The target is mouse Cystatin-D: KQVVLGGVEPADPKDKEVQKVVKFAVRTYNDMDNDLYLSKPIRLMSASQQVVAGKNYYLKIELGRTTCTKTESNLVDCPFNEQPDQQKRVICNFQINVAPWLNKMSMTNFNCYNF

The starting binder is a nanobody, numbered sequentially along its chain: EVQLVESGGGVVQPGGSLRLSCAASGFTSDYSTSYWYRQAAGIERELIASINSDGSTAYVDSVKGRFTISRDNSENTMYLQMNSLRAEDTGLYYCARRVIPMENGAIIDYGGTDYWGQGTLVTVSS

Structure prediction before any mutation:
């Protein structure tokens, strides 16, 4: 009996895999963005999933610059920068494939825009 | 097999200049960002400058306009040109590199890998 590949449906933000995928998306943003300050999520605006070969996740995340520089520090202790001249906020769309049989997550696409 | 080696540290008077080098070997052609950090005695290591694979640079405010990060054509050596040095610039300077692994144009999650040099000492004193 073949499983029909599903359409795009909501993903539960409390699911542990979704949390890992969000963490990977945020790390990827920080690694690719040429800012010395770490950004962290303001909010997860949407999360969707689709059964494929593995699972695709489609995330829309609003991110804000923190007061912490990019080090090996913990983002949990980094407040958002609230000074108007130093604030930076972006909305990013991420597409991530999870192939559990390979223990692999891949960022297949992302794009970000300032607002 | 991966190695980062800093050089160029030394003693210099306030207002003087130094050029630090970071020689890299064993790295692949993956996307990476290179960093300079510094650490004064008794203080946490602080990030001061970065250069990514496309050549874009960033600096913390305390060094902006005085320090310049750069890379040679081979991308095997990164530099930090330090001008108008102040006593508070004294410390151990480290280069570091974060490799972002890719397969077929997709960024993959191997848990991130940072590589560090051993540091080169810069002393700014009269």
């Amino acid at each position: 009996k073949q499983v029909v590949l599903g359409g795009v449906e909501p993903a539960d933000p409390k699911d542990k895999e979704v949390q890992k995928v969000v963490k990977f998306a945020v790390r990827t943003y920080n690694d690719m963005d040429n800012d010395l300050y770490l950004s962290k999520p303001i909010r997860l605006m949407s999360a969707s999933q689709q059964v494929v070969a593995g699972k695709n996740y489609y995330l829309k995340i609003e991110l804000g610059r923190t007061t912490c520089t990019k080090t090996e520090s913990n983002l949990v202790d980094c407040p958002f920068n609230e000074q108007p001249d130093q604030q930076k906020r972006v909305i990013c769309n991420f597409q991530i494939n999870v192939a559990p049989w390979l223990n692999k997550m891949s960022m297949t696409n992302f794009n970000c825009y300032n607002f | 097999e991966v190695q980062l080696v800093e050089s160029g540290g030394g003693v210099v008077q306030p207002g003087g200049s130094l050029r630090l080098s970071c020689a890299a070997s064993g790295f692949t052609s993956d996307y990476s960002t290179s960093y300079w950090y510094r650490q004064a005695a008794g203080i946490e290591r602080e990030l001061i400058a970065s250069i990514n694979s496309d050549g874009s640079t960033a600096y913390v405010d305390s060094v902006k306009g005085r320090f310049t990060i750069s890379r040679d054509n081979s991308e095997n050596t990164m530099y930090l040109q330090m001008n108008s040095l102040r006593a508070e610039d004294t410390g151990l300077y480290y280069c570091a590199r974060r490799v972002i692994p890719m397969e077929n144009g997709a960024i993959i999650d191997y848990g991130g890998t940072d590589y560090w040099g051993q540091g080169t000492l810069v002393t700014v004193s009269s």

All structures and binding outcomes here come from computational predictions, not measurements.

The first candidate carries Arg98→Lys in the binder's CDR3, where the arginine forms a salt bridge with target Asp31. It ranks better than the starting design. Lysine keeps the salt bridge and also packs against Asp31, so the shorter cation may fit more comfortably beside this target helix. The candidate becomes the parent, the best design so far, on which further edits are made.

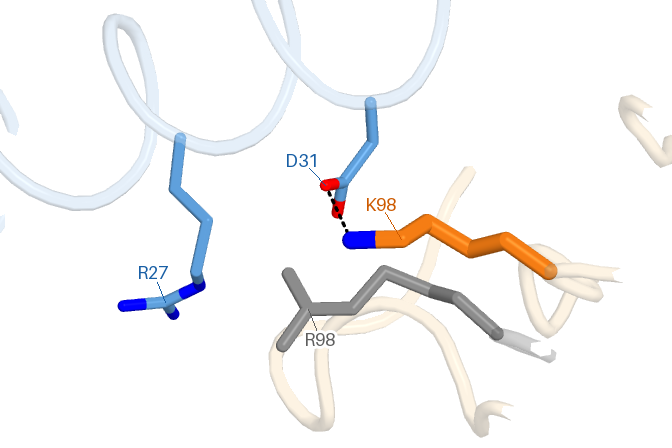
Arg98→Lys beside target Arg27 and Asp31, with the old side chain in gray, the new one in orange and target residues in blue. Each close-up shows one of several predicted models, with close polar atoms joined by dashes; some don't hold up in repeat predictions, and the text doesn't count them.

The next candidate combines Tyr31→Val in CDR1 with Asp109→Trp in CDR3. Tyr31 rests on target Met32. Asp109 lies against target Phe24 and Met105, forms a salt bridge with Arg27 and shares a backbone hydrogen bond with Met105. The pair ranks far worse and is dropped. The binder can no longer be placed with confidence. Replacing a small, paired charge with a bulky ring is the likelier cause, but this candidate cannot separate the edits.

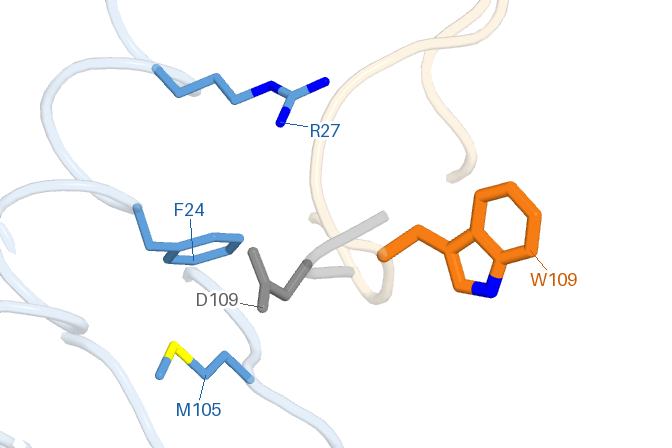
Asp109→Trp with target Phe24, Arg27 and Met105.

Ile108→Pro changes a CDR3 residue that packs against Lys104 and Ser106 on a target strand. The calculation disfavors it, and the parent stays. Proline only grazes the target, and although hydrogen bonds appear elsewhere, neighboring binder Asp109 loses its salt bridge and the framework loses contacts with target Lys70. In this parent, the rigid ring may shift how the loop sits.

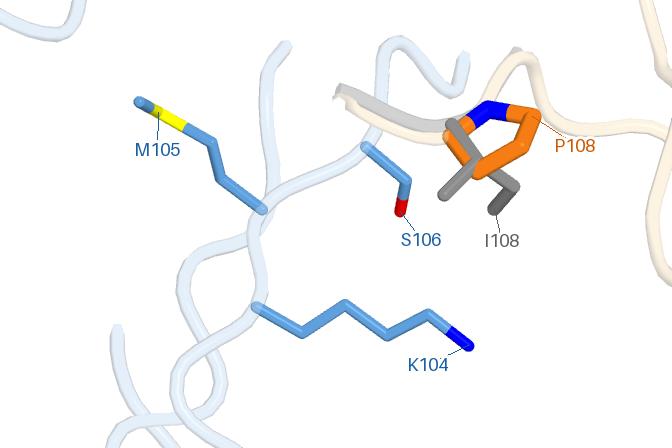
Ile108→Pro with target Lys104, Met105 and Ser106.

Tyr31→Val now comes alone, removing the ring that rests on target Met32. The candidate ranks about the same and is not kept. Valine makes no lasting contact, while framework contacts shift from target Lys70 toward Thr71 and Glu72. The ring appears dispensable here, which points to Asp109→Trp as the source of the earlier pair's large drop.

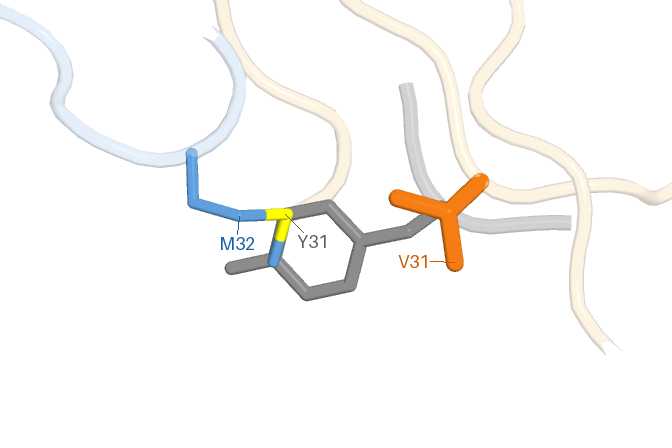
Tyr31→Val with target Met32.

Asp54→Gly in CDR2 is combined with Ile108→Pro and Gly112→Ala in CDR3. Asp54 has no persistent partner, Ile108 lies on target Lys104 and Ser106, and Gly112 just brushes target Asp31. This set is strongly disfavored and is discarded. No reliable binding arrangement emerges, so new contacts cannot be read. Proline has already hurt this parent, but the further loss cannot be assigned to any one edit.

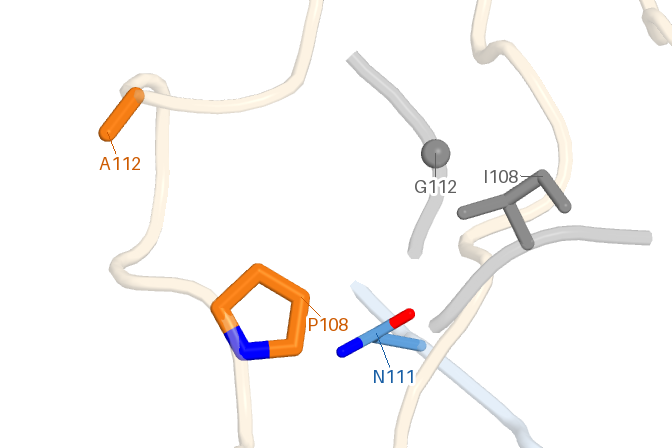
Ile108→Pro and Gly112→Ala with target Asn111, the old binder superimposed on the new pose.

Ser50→Gln and Ile51→Ser alter adjacent CDR2 residues. Ser50 hydrogen-bonds to Asn34 in a target loop, which Ile51 touches only lightly. The candidate ranks better and becomes the parent. Gln50 bonds to the backbone of target Asn34 and packs against Leu36, while Ser51 has no stable contact. Binder Asp54 and Leu47 gain hydrogen bonds to target Asn34 and Thr71, respectively, and binder Val60 leaves Leu36. Glutamine's longer reach may help, though the gain belongs to the pair.

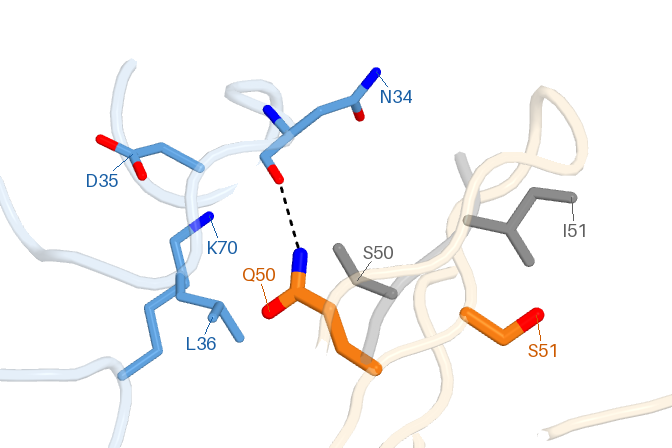
Ser50→Gln and Ile51→Ser with target Asn34, Asp35, Leu36 and Lys70.

Gly111→Trp edits a CDR3 position with no consistent target contact. It ranks far worse, so glycine stays. The prediction finds no dependable placement, and no lost contact of the glycine explains why. The loop may need a backbone shape that glycine allows, or may have no room for an indole ring.

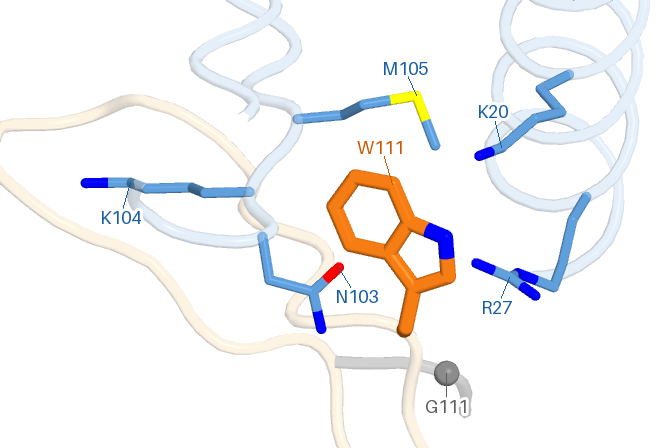
Gly111→Trp with target Lys20, Arg27, Asn103, Lys104 and Met105.

Another candidate pairs Ser34→Ala in CDR1 with Ala106→Val in CDR3. Binder Ser34 has no regular partner on the target, whereas Ala106 sits against target Thr108. The calculation strongly disfavors the pair, and neither edit is kept. The complex is too uncertain to interpret. Branched valine could crowd the target strand, or the serine hydroxyl could support the nanobody's own structure.

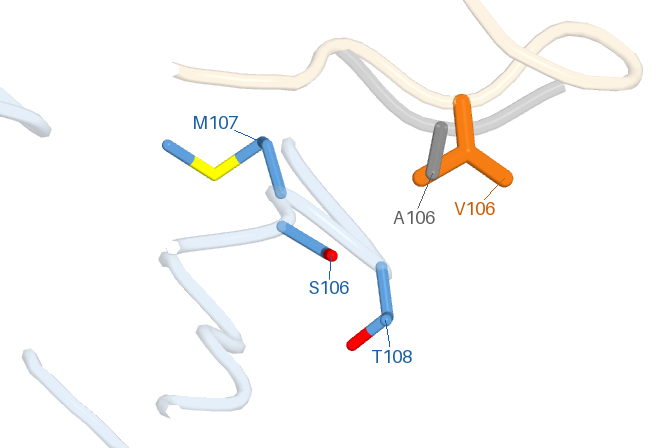
Ala106→Val with target Ser106, Met107 and Thr108.

Ser51→Ile restores the starting CDR2 residue, alongside Gly112→Ala and Asp114→Thr in CDR3. None of the replaced residues holds a target contact in this parent. The candidate ranks slightly better, and all three edits carry forward. Ala112 brushes target Asp31, while Ile51 and Thr114 have no steady partners. Binder Ser56 takes over from Asp54 in bonding to target Asn34, and binder Val60 returns to target Leu36. The small gain is probably indirect and cannot be credited to a single edit.

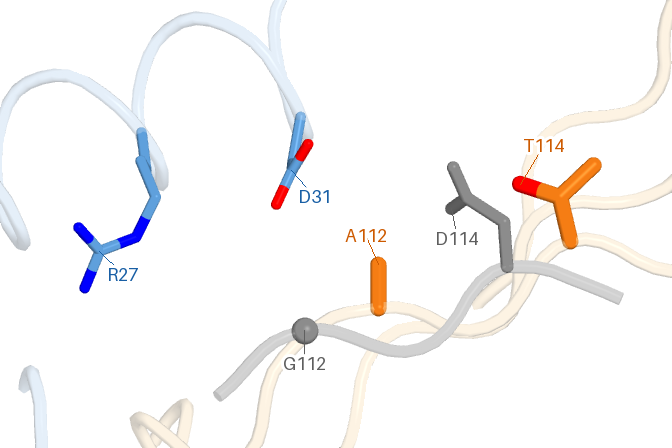
Gly112→Ala and Asp114→Thr with target Arg27 and Asp31.

Gln50→Ser reverses an earlier CDR2 edit, removing a side chain that now packs against target Leu36. The ranking is essentially unchanged, and the parent keeps glutamine. Serine hydrogen-bonds to target Asn34, including its backbone, and binder Arg45 and Trp116 pick up polar contacts with target Glu72. These may offset the lost packing. Glutamine has no clear advantage here, which cautions against giving it sole credit for the earlier gain.

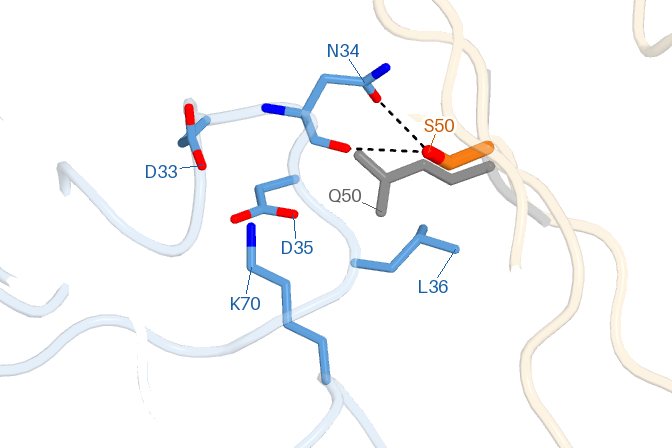
Gln50→Ser with target Asp33, Asn34, Asp35, Leu36 and Lys70.

Ile108→Pro returns on the current parent, where isoleucine still lies against target Lys104 and Ser106. It is neither favored nor disfavored, and is not adopted. Proline again makes only glancing contacts, but binder Asp109 keeps its salt bridge, and binder Tyr31 gains hydrogen bonds to target Asn34 and the Met32 backbone. The surviving salt bridge may explain why the same edit costs less in this background.

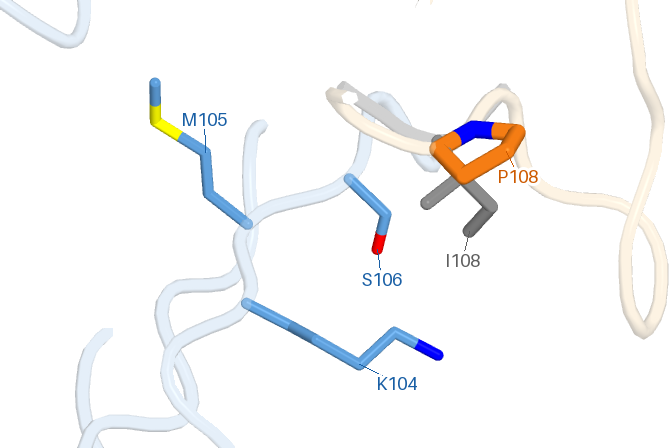
Ile108→Pro beside target Lys104, Met105 and Ser106.

Gln50→Ser and Ile108→Pro are then joined by Tyr110→Val in CDR3. Gln50 contacts target Leu36, Ile108 contacts target Lys104 and Ser106, and Tyr110 only skims that lysine. The candidate ranks level with the parent, which stays. Ser50 bonds to target Asn34, Pro108 touches lightly and Val110 has no lasting contact, while binder Lys98 adds a hydrogen bond to the backbone of target Asp31. The ring at binder position 110 seems to contribute little in this combination.

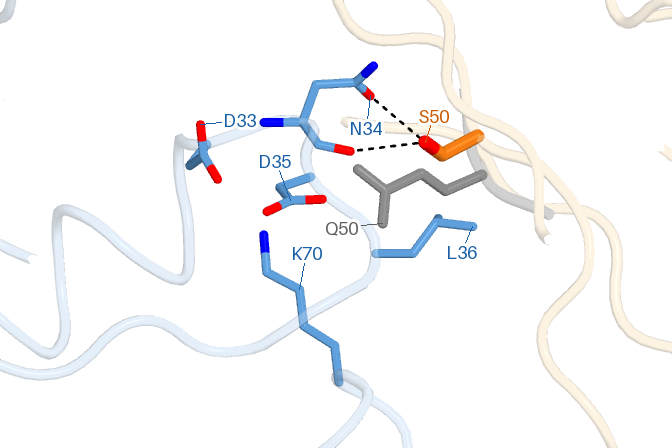
Gln50→Ser beside target Asp33, Asn34, Asp35, Leu36 and Lys70.

Tyr31→Asn puts a small polar residue in place of the CDR1 ring on target Met32. It ranks worse and is set aside. Asparagine hardly reaches the methionine, binder Leu47 loses target Lys70 and Thr71, and binder Ile108 loses target Lys104. Since valine is tolerated without a steady contact, lost Met32 packing is an incomplete explanation. The position may prefer some hydrophobic character, although the two edits have different parents.

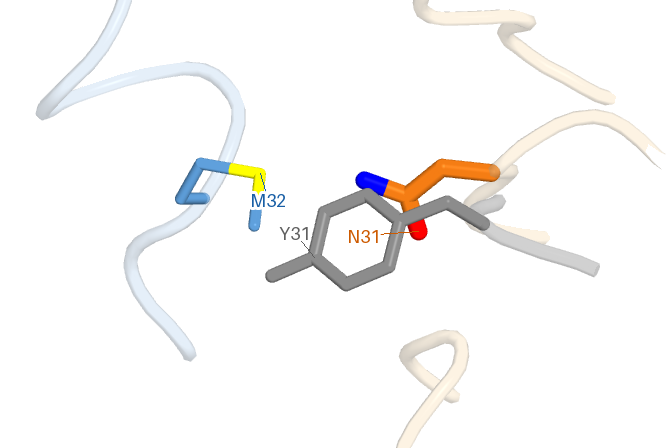
Tyr31→Asn with target Met32.

Asp109→Trp is made alone, replacing the CDR3 residue that pairs with target Arg27, packs against Phe24 and Met105, and bonds to the Met105 backbone. The candidate ranks far worse and is rejected. No trustworthy complex is predicted, so this edit is enough to produce the kind of collapse seen when it accompanies Tyr31→Val. Lost charge, added bulk or both are likely responsible.

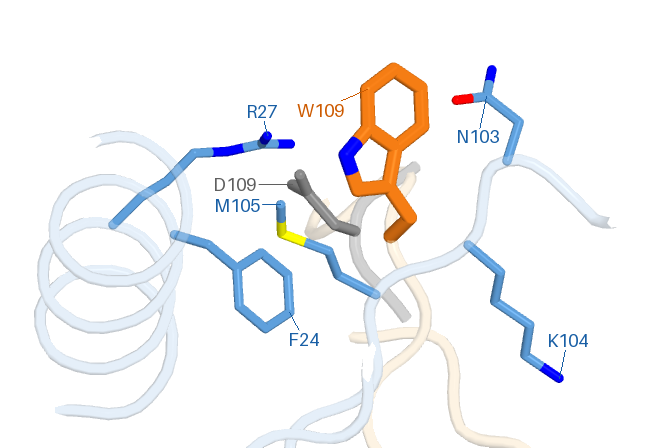
Asp109→Trp with target Phe24, Arg27, Asn103, Lys104 and Met105.

The best design overall carries Ser50→Gln, Arg98→Lys, Gly112→Ala and Asp114→Thr. It ranks far better than the start, and its predicted interface is moderately confident. Its sequence is: EVQLVESGGGVVQPGGSLRLSCAASGFTSDYSTSYWYRQAAGIERELIAQINSDGSTAYVDSVKGRFTISRDNSENTMYLQMNSLRAEDTGLYYCARKVIPMENGAIIDYGATTYWGQGTLVTVSS

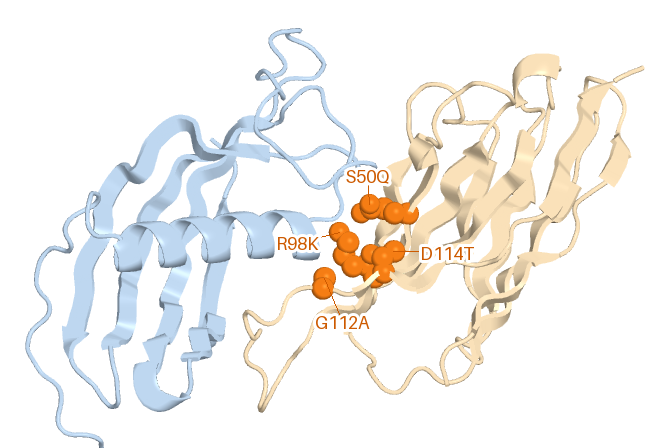
The whole final complex, with the target in pale blue, the binder in pale orange and side chains that differ from the start as orange spheres.

Against this target, the predictions favor a CDR3 that pairs with a strand while meeting the nearby helix. Binder Ile107 and Asp109 form backbone hydrogen bonds with target Met107 and Met105. Complementary charges surround them: binder Asp109 with target Arg27, binder Glu103 with target Lys104, and binder Lys98, favored over arginine, with target Asp31. The binder's nonpolar Ile100 and Ile107 cover the helix around target Met32, while its Ala106 and Ile108 lie on the strand. Positions 100, 103 and 107 are never varied, so their roles rest on modelled contacts alone.

At the target's Asn34 and Leu36, the favored designs offer polar Asn52 and Ser56 to the asparagine and nonpolar Leu47, Ala58 and Val60 to the leucine. Binder position 50 accepts glutamine or serine, and position 31 accepts tyrosine or valine.

The predictions argue most strongly against tryptophan at binder position 109 or 111, Ser34→Ala together with Ala106→Val, and the combination of Asp54→Gly, Ile108→Pro and Gly112→Ala. They also disfavor asparagine at binder position 31, and proline at 108 is at best neutral.